The target was a PhnB-like domain-containing protein from Rhodobacterales, and the sequence used may represent one domain of it. Its binding site combined several strands with neighbouring loops and helical residues.

Target sequence: MPIPYLHFQGHCAEALALYADIFGATDLQLMRYADAPDVDDTLRDPTRIIHGQLTLPDGVLMASDYPPGMTGDPQAAVSIMQVTDTLAEGRRIFAALAAGGAVVQDFGSTSFSRGFGMLRDRYGTHWMISVAAEDPLDATADA

Starting minibinder: MEIDELMDRVRENVNFNEEGFRIGIRLLSDYLRDSIEEKEFGDLSEEEYEELDRDSELAYRARNALIAEIFERENQ

Predicted complex (target, then binder):
Amino acid sequence: MPIPYLHFQGHCAEALALYADIFGATDLQLMRYADAPDVDDTLRDPTRIIHGQLTLPDGVLMASDYPPGMTGDPQAAVSIMQVTDTLAEGRRIFAALAAGGAVVQDFGSTSFSRGFGMLRDRYGTHWMISVAAEDPLDATADA
Amino acid sequence: MEIDELMDRVRENVNFNEEGFRIGIRLLSDYLRDSIEEKEFGDLSEEEYEELDRDSELAYRARNALIAEIFERENQ
């Protein structure tokens, strides 16, 4: 199963903590540059993350910060898609990720989804939020 | 050290034994330290800076791959 690997410029810990809260992570592992083995002392940093790993019920995300003094490219041309079972959950996740960021397409009904939206969050990660097709046997569950 | 020589040394160490992963991470981290110092204090042309920046990105991603592999093995 593919694992997305995200690169941040100093806010990896904050980003993964936000995602852990929004998506209900079962585990969050963070190793700071300050605590990493096999790293030169000049790269040690109390806030930057050399490796972060977020375990979700149905997947894993990995991430790190560039070391202090190095600047990398911003995240581009990739989106993480989150599918939800209900409109209410889709709206909640979209709003939570969009706070402090930029909305690309407002969350709403489309020809292919009863709830879909696109955004770039405050840490630069691009998201698409889509509500799963309604189960015919559960047609009274959503509005 | 040139990036190609660095990557050859990293590959040799990680293929040799498990301790080689840690040696590889150290080699890549040392390269990043030197690169950061050269970008800040070196007298680089724009072309030299861009080349060093690309090589630094490779070293950074290679180091991340080794660290991620260690975490994946420990989660099994």

All structures and binding outcomes described here were predicted by computation, not measured. In each round, replacements were made in the best binder so far, called the parent sequence, and were carried forward only if the variant improved on it.

In round 1, the D30S variant was assessed and was predicted to bind less strongly than the parent sequence. Asp30, in binder helix 2, lay near the like-charged target Asp40, whereas serine only grazed that residue. Although the apparent repulsion was removed and binder Arg26 gained a salt bridge to target Asp38, the variant fared worse, which the contacts did not explain.

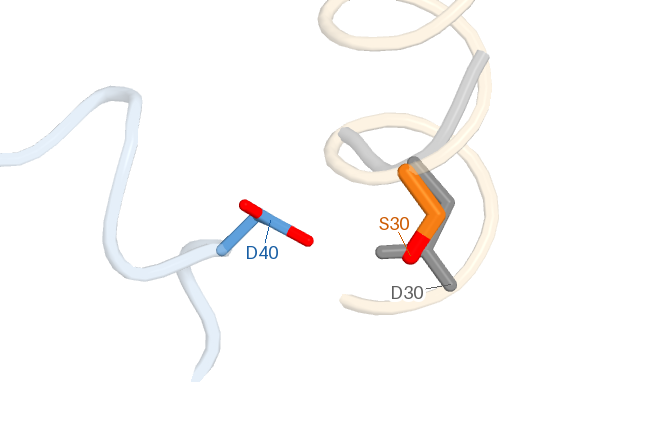
D30S is shown beside target Asp40, with the old side chain in gray, the new one in orange and the target in blue. Dashes in these pictures mark polar contacts in a single prediction; the description keeps to bonds found in a majority of the models.

Round 2 concerned S29D, which made little difference to predicted binding. Ser29 in binder helix 2 skirted target Asp38, Val39 and Leu43, while aspartate rested against Val39 and hydrogen-bonded to the Asp40 backbone. The cost of bringing another carboxylate to this acidic loop may have offset the closer fit.

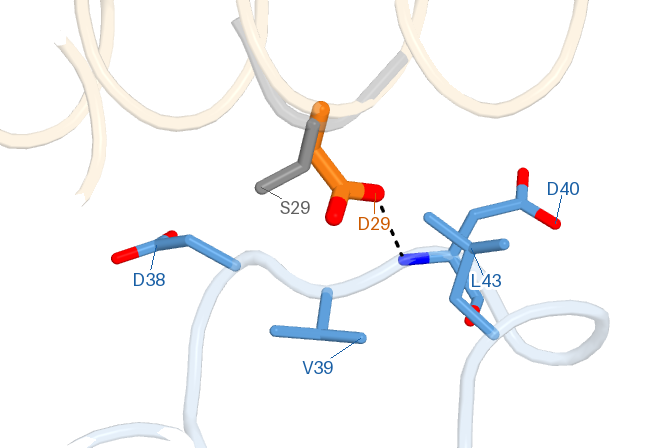
S29D is shown with target Asp38, Val39, Asp40 and Leu43.

In round 3, Y60L likely disfavored complex formation. Tyr60, in binder helix 3, hydrogen-bonded to target His7 and Ser64 and lay against His7, Asp65, Tyr66, Pro67 and Met70. Leucine kept only the contacts with Tyr66, Pro67 and Met70, suggesting that a shorter side chain without a hydroxyl could not engage the polar part of this pocket.

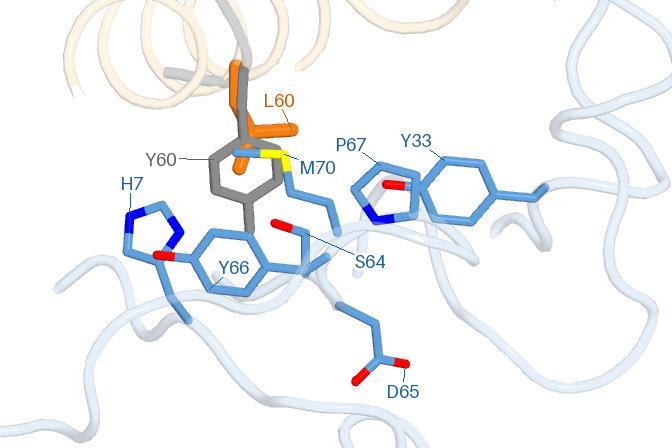
Y60L is shown with target His7, Ser64, Asp65, Tyr66, Pro67 and Met70.

With R63L in round 4, the binder was predicted to hold the target more tightly, and the replacement was carried forward. Arg63 in binder helix 3 had hydrogen-bonded to target Tyr33 and contacted both Tyr33 and Ile50. Leucine retained only Ile50, and binder Ala68 lost its contact with target Met62. A compact hydrophobic side chain may have suited Ile50 better than a flexible, charged one that is costly to shield from water.

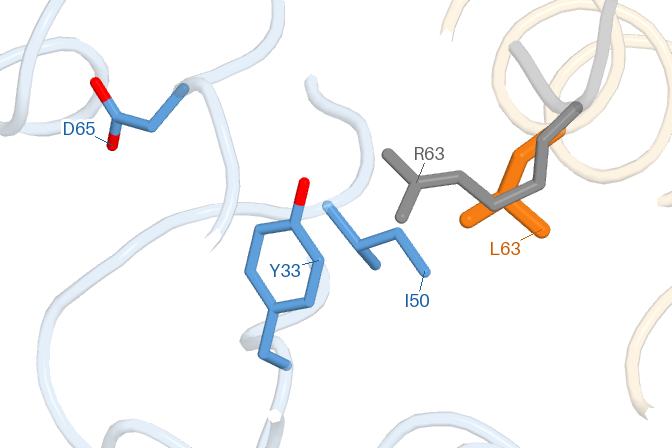
R63L is shown with target Tyr33, Ile50 and Asp65.

Introducing D30A in round 5 lowered the predicted affinity. Like serine, alanine removed the charge near target Asp40 and scarcely reached that residue. Binder Ile25 and Ser29 gained contacts with target Val39 and Asp40, respectively, so the interface again offered no clear reason for the decline.

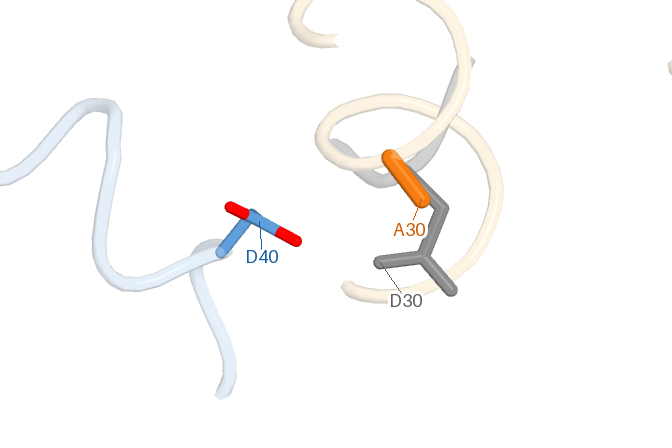
D30A is shown beside target Asp40.

In round 6, the S29V+Y60F variant was assessed and was predicted to bind far less strongly than the parent sequence. Binder Val29 contacted target Val39 and Asp40 but lacked the hydrogen bond that serine made to the Asp40 backbone in this parent. Binder Phe60 kept most of the ring contacts but lost the hydrogen bonds to target His7 and Ser64, and binder Ile25, Arg33 and Leu63 also lost contacts. Removal of the hydroxyls was a plausible cause, although their contributions could not be separated.

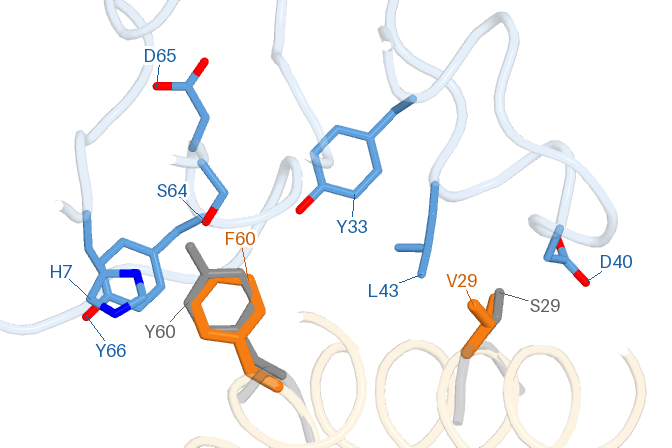
S29V+Y60F is shown with target His7, Asp40, Leu43, Ser64 and Tyr66.

Round 7 turned to R22N+I25T+Y60M, which greatly hurt predicted binding. In binder helix 2, Asn22 made a hydrogen bond to target Asp38 in place of a salt bridge, and Thr25 traded packing against target Pro37 and Asp38 for a hydrogen bond to the Pro37 backbone. Binder Met60 still reached target His7, Tyr66 and Pro67, but without tyrosine's hydrogen bonds. This was consistent with a need for Tyr60, though the other replacements may have contributed.

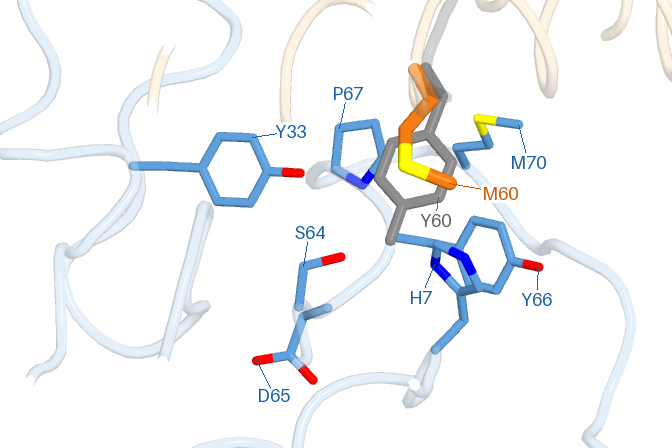
Y60M is shown with target His7, Ser64, Tyr66, Pro67 and Met70.

In round 8, F71M likely left complex formation about the same. In binder helix 3, methionine met target Gln29, Met31 and His51 just as phenylalanine had, suggesting that this strand surface did not require an aromatic ring. Binder Asn64, Ile67 and Ala68 gained contacts, while Arg61 lost its contact with target His7.

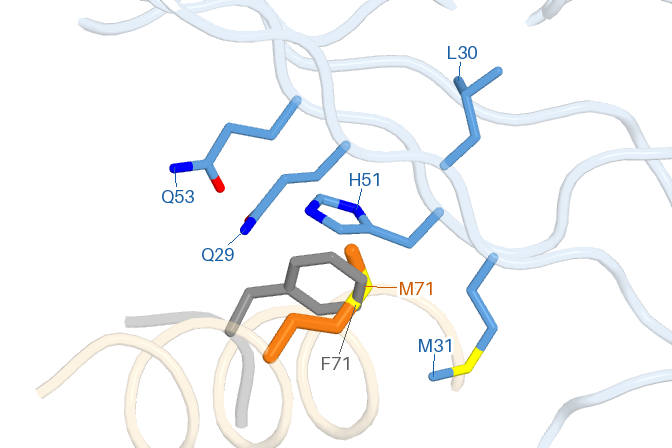
F71M is shown with target Gln29, Leu30, Met31, His51 and Gln53.

With R61K in round 9, the modelled binder appeared to bind about as tightly as before. Either basic side chain could lean from helix 3 onto target His7, and a new hydrogen bond between binder Asn64 and target Tyr5 brought no evident benefit.

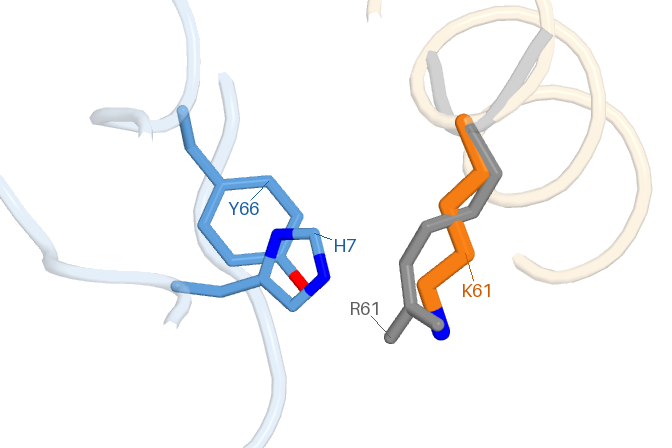
R61K is shown with target His7 and Tyr66.

Introducing R22K in round 10 roughly preserved the predicted affinity. Binder Lys22 stayed against target Asp38 without forming arginine's salt bridge, implying that this ion pair contributed little.

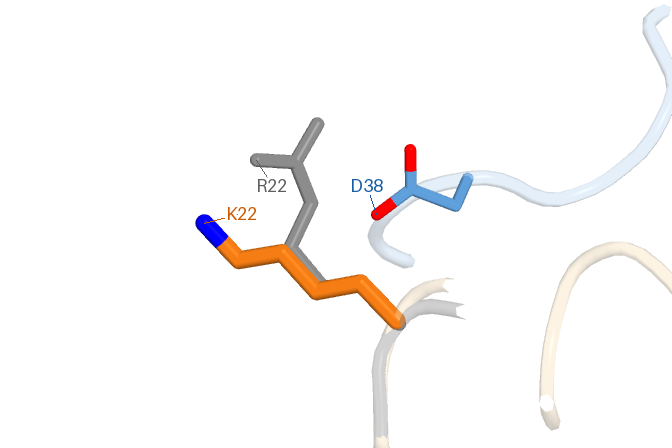
R22K is shown beside target Asp38.

In round 11, the L66V+A68L variant was predicted to bind more strongly than the parent sequence, which it then replaced. In binder helix 3, Ala68 had hardly reached target His51 and Met62, whereas leucine settled against Met62. Neither residue at binder position 66 contacted the target consistently. Elsewhere, binder Ile25 gained contact with target Val39, while binder Ile67 and Phe71 parted from target His51 and Met31, respectively. Better hydrophobic coverage of Met62 was a plausible explanation, but A68L was not tested alone.

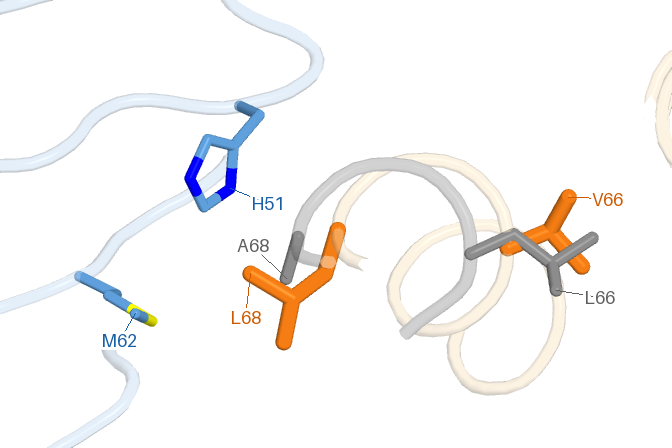
L66V+A68L is shown with target His51 and Met62.

Round 12 examined S56A+R61K, which severely impaired predicted binding. In binder helix 3, Ala56 fitted against target Met70, which serine had only brushed, but Lys61 no longer engaged target His7. The salt bridge from binder Arg26 to target Asp38 also disappeared. Because R61K had been tolerated earlier, the loss may have reflected S56A, the combination or the changed parent sequence.

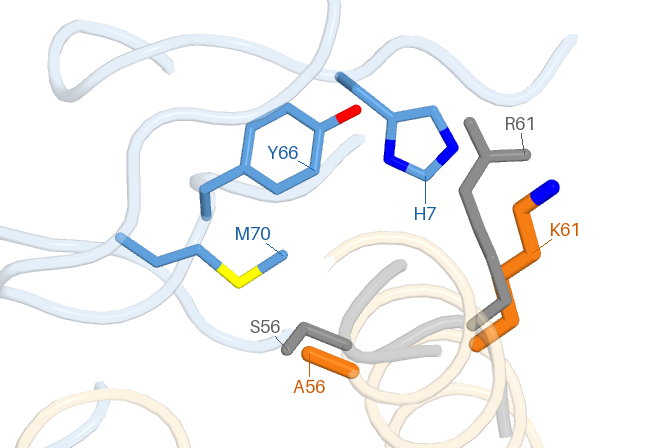
S56A+R61K is shown with target His7, Tyr66 and Met70.

In round 13, D30A+I70L likely had little effect on complex formation. Binder Ala30 again removed the charge beside target Asp40, and Leu70 in binder helix 3 made fuller contact with target Pro37 than isoleucine had. That nonpolar contact may have compensated for the penalty seen earlier with D30A alone.

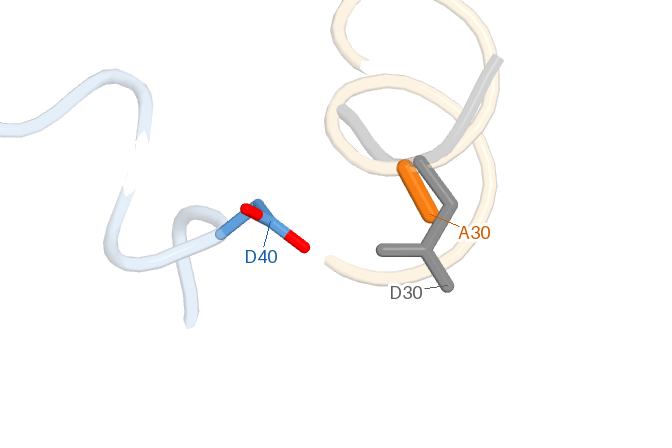
D30A is shown next to target Asp40.

With I25L+Y60H+R61I in round 14, the binder was predicted to bind less tightly. Binder Leu25 kept contact with target Pro37 and Val39 but not Asp38, and binder Ile61 lost target His7. Binder His60 retained only target Tyr66 and Pro67, without the hydrogen bonds to His7 and Ser64. The smaller ring seemed unable to stand in for tyrosine, although its effect was not isolated.

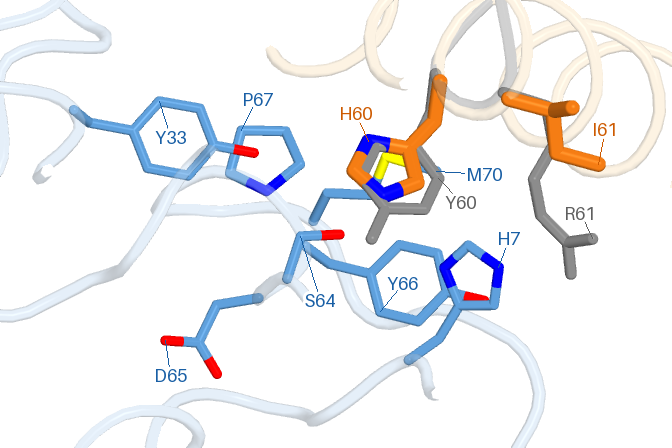
Y60H+R61I is shown with target His7, Ser64, Tyr66, Pro67 and Met70.

Introducing R22S+I67A+F71M in round 15 raised the predicted affinity, and all three replacements were carried forward. Binder Ser22 gave up the salt bridge to target Asp38, binder Ala67 still touched target Ile50, and binder Met71 added target Leu30 to the existing contacts with Gln29, His51 and Gln53. Binder Asn64 gained a hydrogen bond to the target Ile50 backbone, and binder Leu68 reached target His51. At the target loop, binder Ser29 gained contact with Asp40, while binder Ile25 lost Pro37 and Asp38. A smaller residue at position 67 may have let helix 3 sit better on the strands, but no single replacement could be credited, and F71M alone had been neutral earlier.

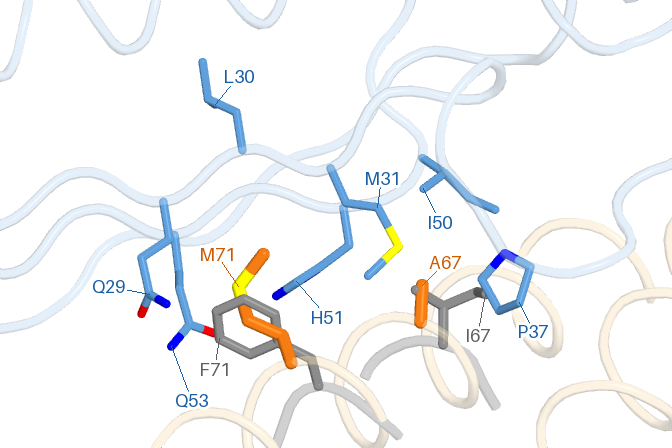
I67A+F71M is shown with target Gln29, Leu30, Ile50, His51 and Gln53.

In round 16, the I25A+R26W+R61K variant was assessed and was predicted to bind far less strongly than the parent sequence. In the parent, binder Ile25 contacted target Val39, binder Arg26 formed a salt bridge with target Asp38, and binder Arg61 lay against target His7. The variant could not be placed reliably on the target, so its contacts were unknown. Shortening Ile25 and exchanging Arg26 for a bulky neutral ring may have weakened its hold on the acidic loop.

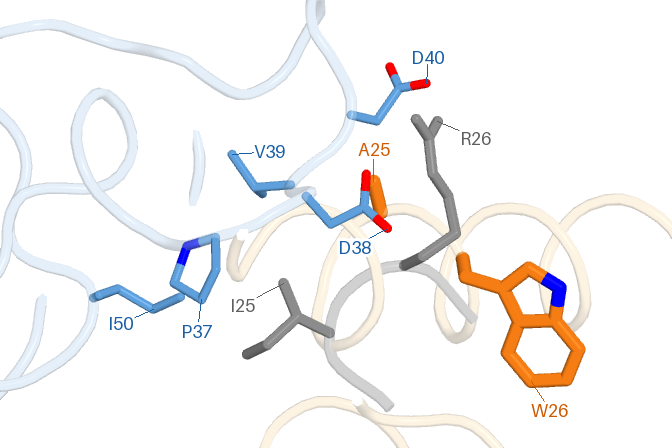
I25A+R26W is shown superimposed on the parent's pose, with target Pro37, Asp38, Val39, Asp40 and Ile50.

The best design overall came from round 15. It carried R22S+R63L+L66V+I67A+A68L+F71M, had a confidently modelled interface and was predicted to bind far better than the starting design.

Final sequence: MEIDELMDRVRENVNFNEEGFSIGIRLLSDYLRDSIEEKEFGDLSEEEYEELDRDSELAYRALNAVALEIMERENQ

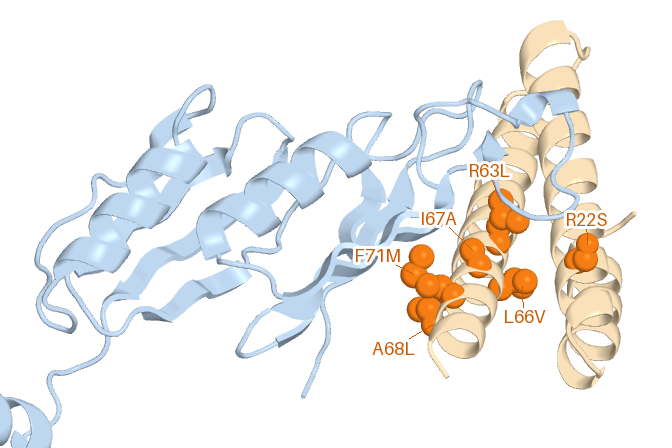
The final complex is shown with the target in pale blue, the binder in pale orange and the side chains that differ from the start as orange spheres.

Overall, the predictions favored a binder whose helix 3 presented Tyr60 to hydrogen-bond with target His7 and Ser64, supported by polar contacts from binder Glu57 and Asn64. They favored leucine at position 63 against target Ile50 and, within combined replacements, a small residue at 67, leucine at 68 against target Met62 and methionine at 71 near target Leu30 and His51. In helix 2, the favored design met target Val39 with hydrophobic Ile25, the target Asp40 backbone with Ser29, and the charges of target Asp38 and Asp40 with Arg26 and Arg33, while a salt bridge from position 22 appeared dispensable. The predictions argued against replacing binder Tyr60 or changing Asp30 alone to serine or alanine and, less conclusively, against combinations that removed Ser29, Ser56, or Ile25 together with Arg26.